# Shaping a minibinder for Arp2/3 complex subunit 1A-like

The starting design is a 67-residue minibinder, built from strands, loops and a helix, with no well-defined position on its target. That target is actin-related protein 2/3 complex subunit 1A-like from Euteleostomi, shown here as what may be a single domain.

Target sequence: MSLHQFLLEPITCHAWNRDRTQIALSPNNHEVHIYKKNGGQWVKAHELKEHNGHITGIDWAPESDRIVTCGADRNAYVWSQKDGIWKPTLVILRINRAATFVKWSPLENKFAVGSGAQLISVCYFKSEND

Starting binder: PRWYPEDDENDGAVEDVNVRAKSEAEGRRKMARLAERNGLEILGAPERLDEDDGEIDFRFPVRYKRQ

Here is the predicted structure of the unmutated complex.
């Protein structure tokens, strides 16, 4: 089977990296799990444990390899891998309902977060030297 | 570096951050950890919002600490 049993619980959202050698997915909980393909089998390589509510959106930026996640806690996190560890950066969303999706712009310098009130918040990266 | 919503720069402004927890005590512990990791100052007691699936949504007033 090309797909392996990832979890005993339903998966709420997922995103692939550029070459589909890794998948970020969330079971019905507060975590994002990253699986890597290793020798034809999918192995859980990382657990992203920062959200205080179930995950409602995940997007993987194919060029920068950053992941953005959003959830019912009305928070978003941008995850970057550093020294083999995924590090979260909190993005405070100014929304009054749970986020329902998140998506990187093509340039990967911005992302959009949607909510149930048809509100879309756009977030962008600002360097300290700008 | 930080990620910002597409709004005017709002340095020093009070922001709202939500955490979900089964009790206020748990909510305060979660918020304290989140604030420490992200350079936030907790400004006051949380507002208790809606309950869902046995957890309560707590909204804390925070701001970024100046460095």

However plausible they look, all the structures and binding effects here are computed, not measured. Each round makes substitutions in the template, the best design so far, and is judged against it.

## The binder's N-terminus, strands and helix

Problem: What does P1G+P5A, replacing loop prolines near the binder's N-terminus, do in round 1?

Solution: The ranking is essentially unchanged, and the template stays. Neither version docks convincingly, so there are no contacts to interpret.

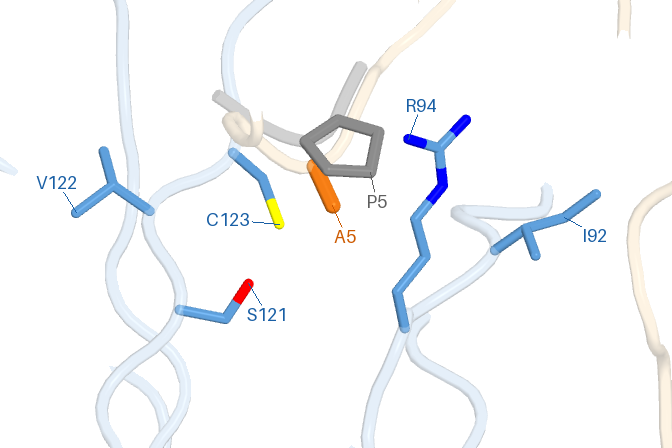
P5A near target Ile92, Arg94 and Ser121 to Cys123, with the old side chain gray, the new one orange and target residues blue. Throughout, dashed lines are the polar contacts of just the one model drawn; the text counts only contacts that most of the models share.

Problem: How does R20A+R37Y+L40W, spanning strand 2, the helix and strand 3, fare in round 2?

Solution: It ranks lower and is dropped. The binder's placement remains uncertain, and no single substitution can be blamed.

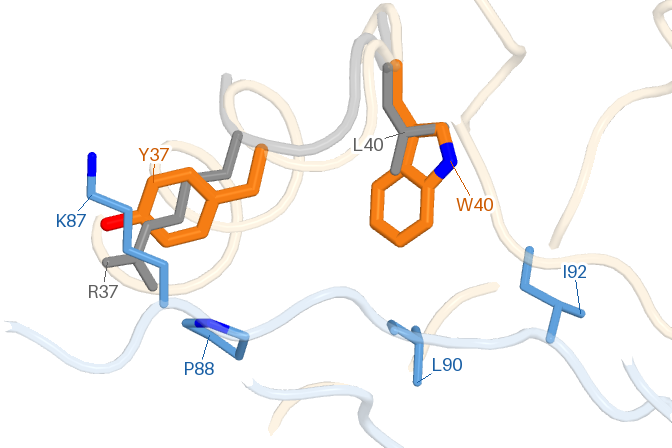
R37Y and L40W near target Lys87, Pro88, Leu90 and Ile92, with the old binder laid onto the new pose.

Problem: What happens in round 3 with R20W alone, on strand 2?

Solution: Predicted binding is far stronger, and this becomes the template. The binder now sits in a defined position. Its Trp20 lies against target Asn52, Gly53, Ala72 and Asp73, pairs backbones with Asn52 and hydrogen bonds to the backbone of Ala72. A flat, rigid indole with a hydrogen bond donor probably suits these loops better than flexible arginine.

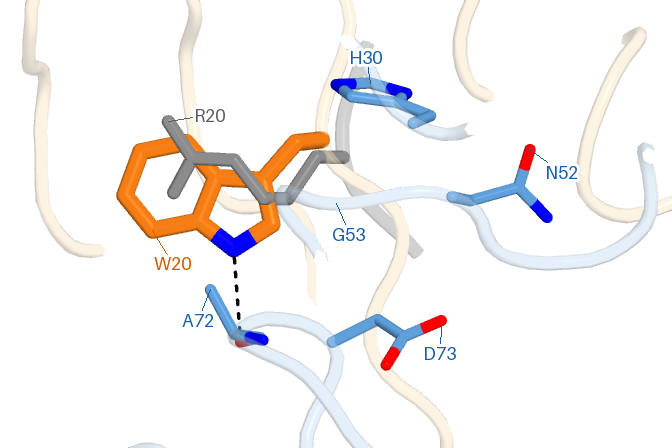
R20W with target His30, Asn52, Gly53, Ala72 and Asp73.

Problem: What follows from E55N, on strand 5, in round 4?

Solution: The design ranks far lower, so Glu55 stays. This binder glutamate hydrogen bonds to target His30, and with asparagine the whole placement becomes uncertain. The shorter, neutral side chain may be unable to maintain that link.

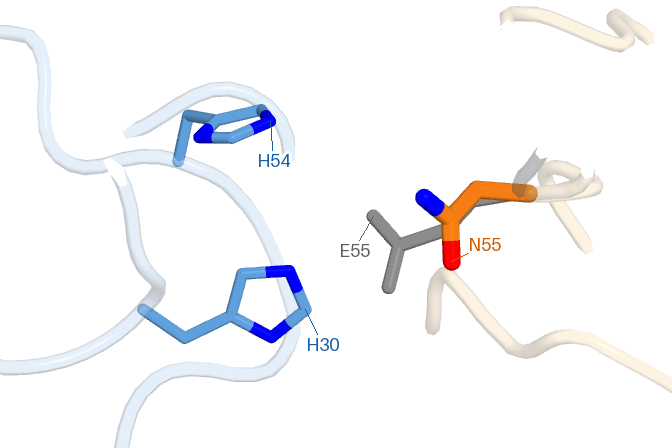
E55N near target His30 and His54, with the variant laid onto the earlier pose.

Problem: How does the helix substitution R37K compare in round 5?

Solution: Predicted binding is about the same, and the template keeps Arg37. Either side chain forms a salt bridge with target Glu50, suggesting that the positive charge matters more than its shape.

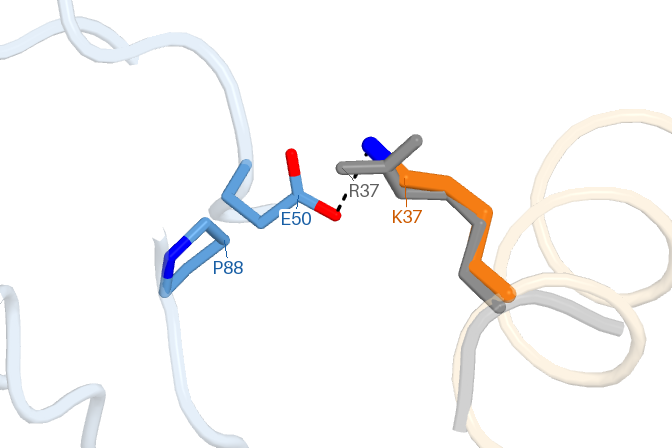
R37K with target Glu50 and Pro88.

## Strand 1 and the binder's loops

Problem: What does P1G do by itself at the N-terminus in round 6?

Solution: It is predicted to boost binding and is carried forward. Binder Pro1 rests on target Phe125, whereas Gly1 only brushes Phe125 through Glu128. Meanwhile, binder Trp3 gains contact with target Cys123, and binder Pro5 with target Leu93. A flexible tip may let its neighbours settle. Round 1 differs in also changing Pro5 and in lacking Trp20.

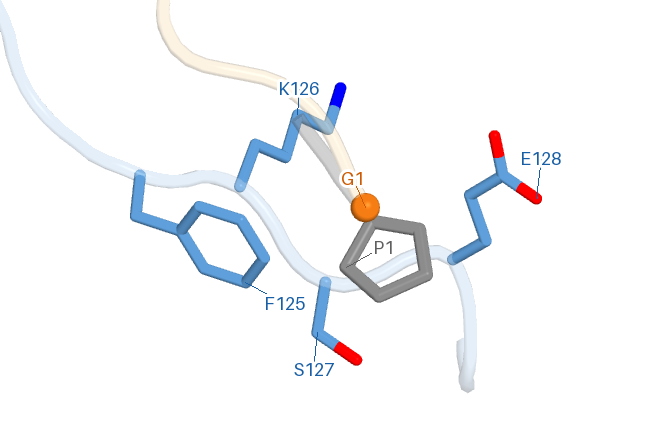
P1G beside target Phe125, Lys126, Ser127 and Glu128.

Problem: What is the effect of neutralizing a loop aspartate with D53Q in round 7?

Solution: The ranking holds level, and the template is unchanged. Neither residue makes lasting contact with the target.

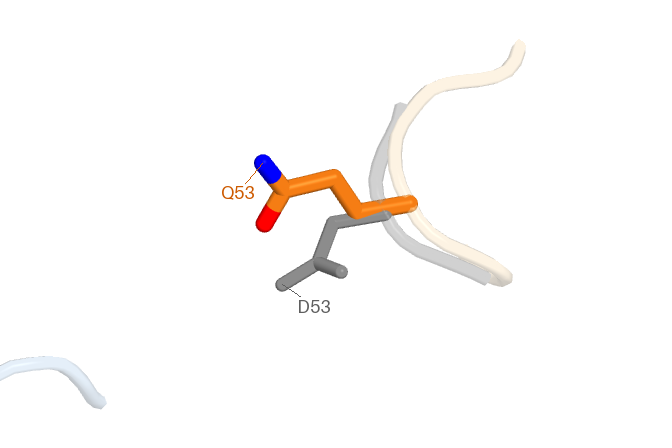
D53Q, with no target residue near enough to draw.

Problem: Where does Y4V+N10D, in strand 1 and the following loop, land in round 8?

Solution: It ranks higher, and both substitutions are kept. Like the tyrosine, binder Val4 pairs backbones with target Tyr124 and leans on Tyr124 and Lys126. Binder Asp10 gives up the asparagine's contact with target Arg94, which binder Pro5 also leaves, while binder Asp8 gains a salt bridge to target Lys126. Valine's preference for strands or the new bridge could help, but the substitutions cannot be separated.

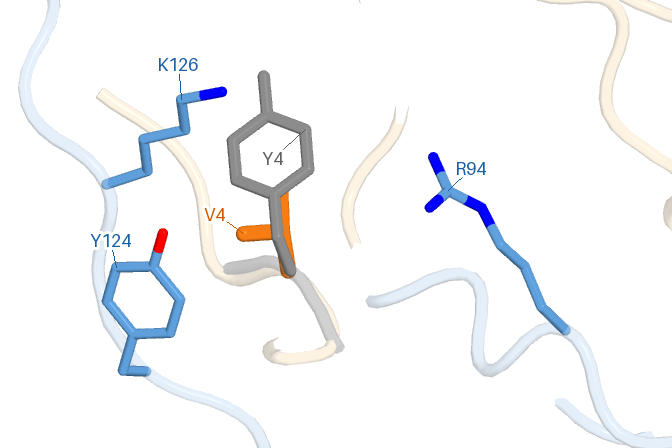
Y4V with target Arg94, Tyr124 and Lys126.

Problem: What does R2Y+V4K do to strand 1 in round 9?

Solution: Predicted binding is much weaker, and the pair is discarded. Backbone pairing survives, and binder Tyr2 adds contact with target Lys126, but binder Lys4 brings positive charge near target Arg94. Binder Asp8 loses its bridges to target Arg94 and Lys126, which pass to binder Asp7 and Asp11, and binder Trp3 leaves target Cys123. Repulsion is a plausible cause, though losing Arg2 may matter too.

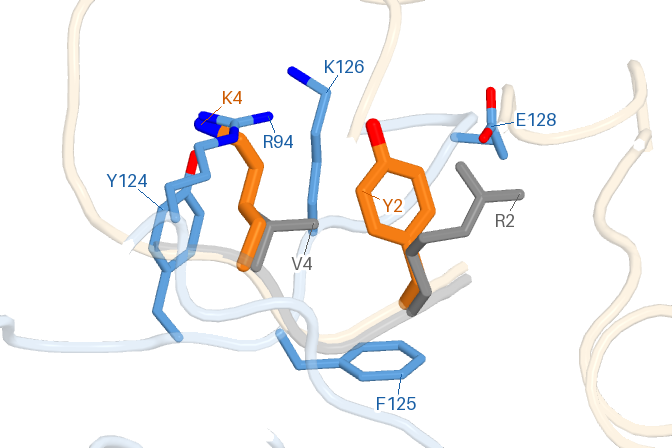
R2Y+V4K with target Arg94, Tyr124, Phe125, Lys126 and Glu128.

Problem: How does R2V, on the same strand, perform in round 10?

Solution: It is predicted to diminish binding sharply, so Arg2 remains. The backbone hydrogen bond to target Lys126 persists, but binder Trp3 leaves target Asn109 and Cys123 and pairs backbones with Leu90 and Ile92. The strand appears to shift, though the contacts do not show why arginine would prevent that.

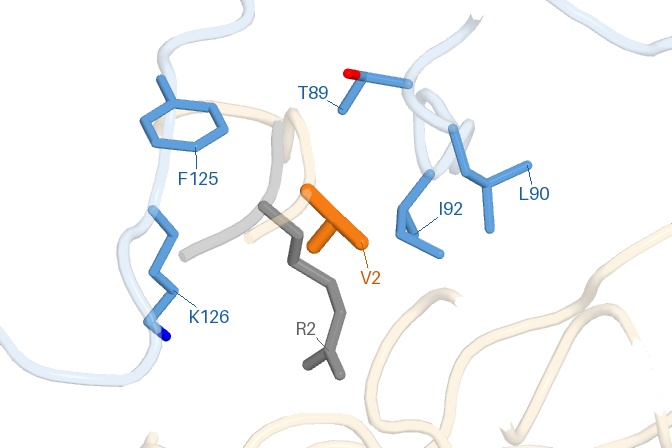
R2V with target Thr89, Leu90, Ile92, Phe125 and Lys126.

## Around target Arg94 and Glu50

Problem: What comes of E9K+L49P, in a loop and strand 4, in round 11?

Solution: The variant ranks lower and is set aside. Binder Glu9 only grazes target Arg94 and Lys126, whereas Lys9 presses against the like-charged Arg94. Binder Pro49 loses leucine's faint contact with target Arg74, and binder Trp20 loses its packing against target Ala72. Repulsion, a proline disturbing the strand, or both could be responsible.

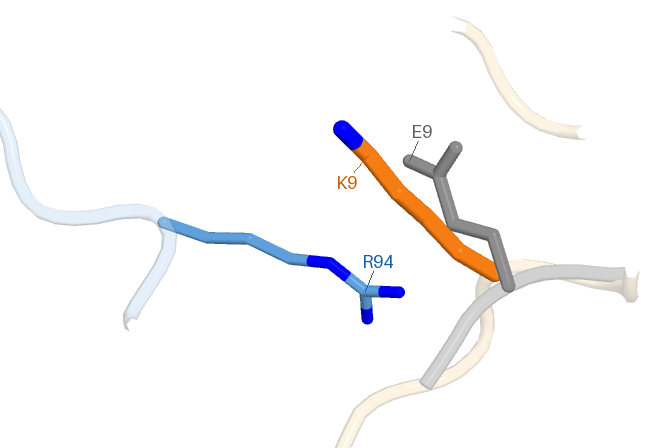
E9K beside target Arg94.

Problem: What happens when E15G removes a strand 2 side chain in round 12?

Solution: Predicted binding becomes far weaker, and Glu15 stays. The glutamate lies against target Ile92 and forms a salt bridge with Arg94, while glycine merely skims that stretch. Neighbouring contacts rearrange, including the loss of binder Asp8's bridge to target Arg94. Glycine probably sacrifices packing, charge pairing and strand stiffness together.

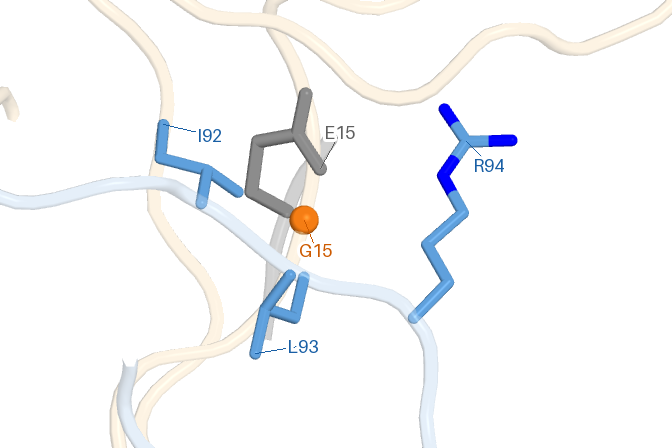
E15G near target Ile92, Leu93 and Arg94, with the old binder laid onto the new pose.

Problem: How does R37Q, back on the helix, fare in round 13?

Solution: It ranks lower and is not adopted. The salt bridge to target Glu50 fades to a glancing contact. Since lysine is tolerated here and neutral glutamine is not, charge looks like the important feature.

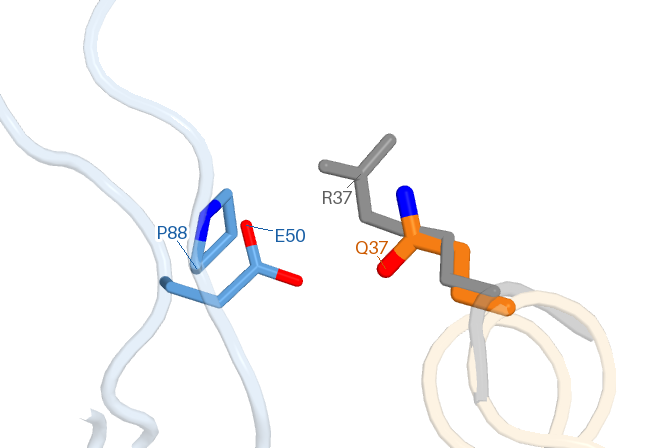
R37Q with target Glu50 and Pro88.

## The loop beside target Ser121 to Lys126

Problem: What does E6P, just after strand 1, do in round 14?

Solution: It is predicted to diminish binding, and the template is unchanged. Binder Glu6 forms a salt bridge with target Lys110, pairs backbones with Val122 and touches Val122 and Tyr124. Proline, lacking both charge and a backbone NH, rests only on target Ser121. Binder Trp3 and Pro5 also lose target Cys123, and together these losses probably explain the drop.

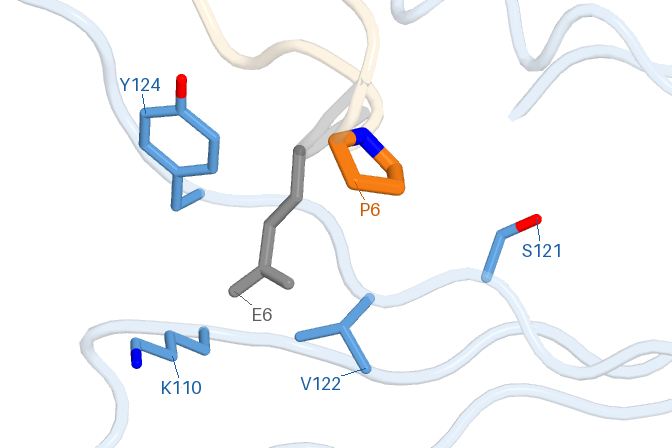
E6P with target Lys110, Ser121, Val122 and Tyr124.

Problem: Where does D7G+D8Y, in the same loop, rank in round 15?

Solution: It ranks higher and becomes the template. Binder position 7 only brushes target Arg94, before and after. Binder Tyr8 trades the aspartate's bridges to target Arg94 and Lys126 for packing against Lys126, while binder Pro5 moves from target Leu93 and Cys123 to Arg94. A ring along lysine's hydrocarbon stem may help, as may glycine's flexibility, but neither is tested alone.

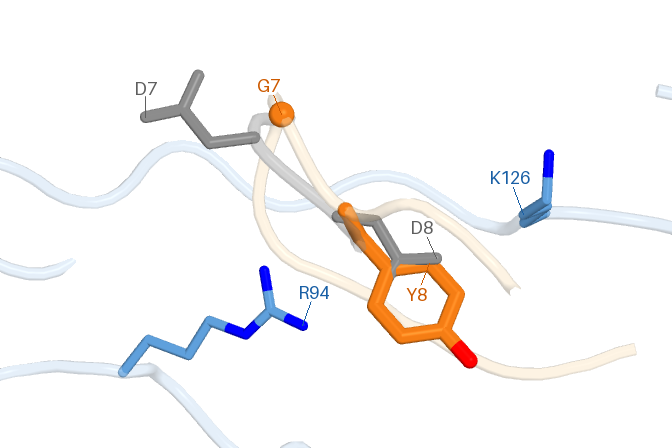
D7G+D8Y with target Arg94 and Lys126.

Problem: What does E6P+M31I+D50E, across the loop, helix and strand 4, yield in round 16?

Solution: Predicted binding is stronger, and all three are kept. Binder Pro6 again forfeits the bridge to target Lys110 and the backbone bond to Val122, but now lies against both Ser121 and Val122. Binder Pro5 regains target Leu93, while positions 31 and 50 have no persistent target contact before or after. The contrast with round 14 could reflect the neighbouring Gly7 and Tyr8, or indirect effects of M31I and D50E.

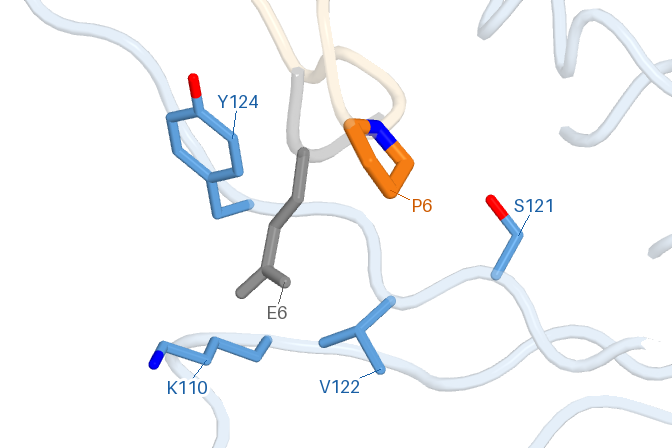
E6P among target Lys110, Ser121, Val122 and Tyr124.

## The whole interface

The best design, from round 16, carries P1G+Y4V+E6P+D7G+D8Y+N10D+R20W+M31I+D50E. It ranks far higher than the start, and its interface is predicted with confidence.

Final binder: GRWVPPGYEDDGAVEDVNVWAKSEAEGRRKIARLAERNGLEILGAPERLEEDDGEIDFRFPVRYKRQ

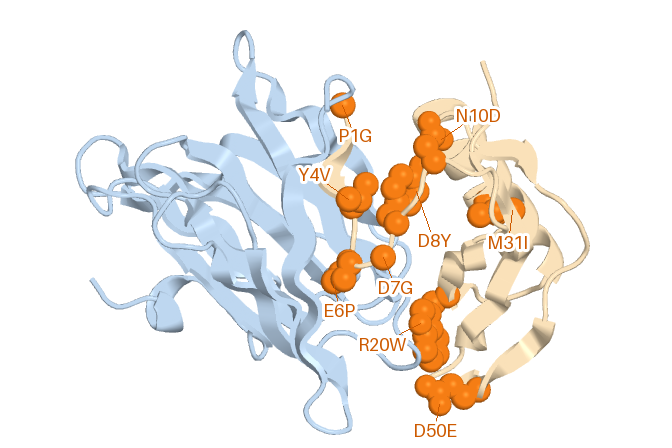
The final complex, target pale blue and binder pale orange, with side chains that differ from the start as orange spheres.

The predictions favor tryptophan at binder position 20, against the target loops bearing Asn52 and Ala72. They also favor a first strand paired with target Tyr124 and Lys126, with arginine at position 2 and valine at 4. Between them, binder Trp3 nestles among target Val78, Val91, Trp104, Phe111 and Phe125, although no substitution tests it.

Around these anchors, the preferred residues are glutamate at binder position 15 for target Ile92 and Arg94, glutamate at 55 for target His30, and arginine or lysine at 37 for target Glu50. Glycine is favored at position 1, while binder Pro6, Gly7 and Tyr8 are supported only in combination. The predictions argue against replacing binder Arg2, stripping the charge from positions 15, 37 or 55, and, more tentatively, placing lysine near target Arg94.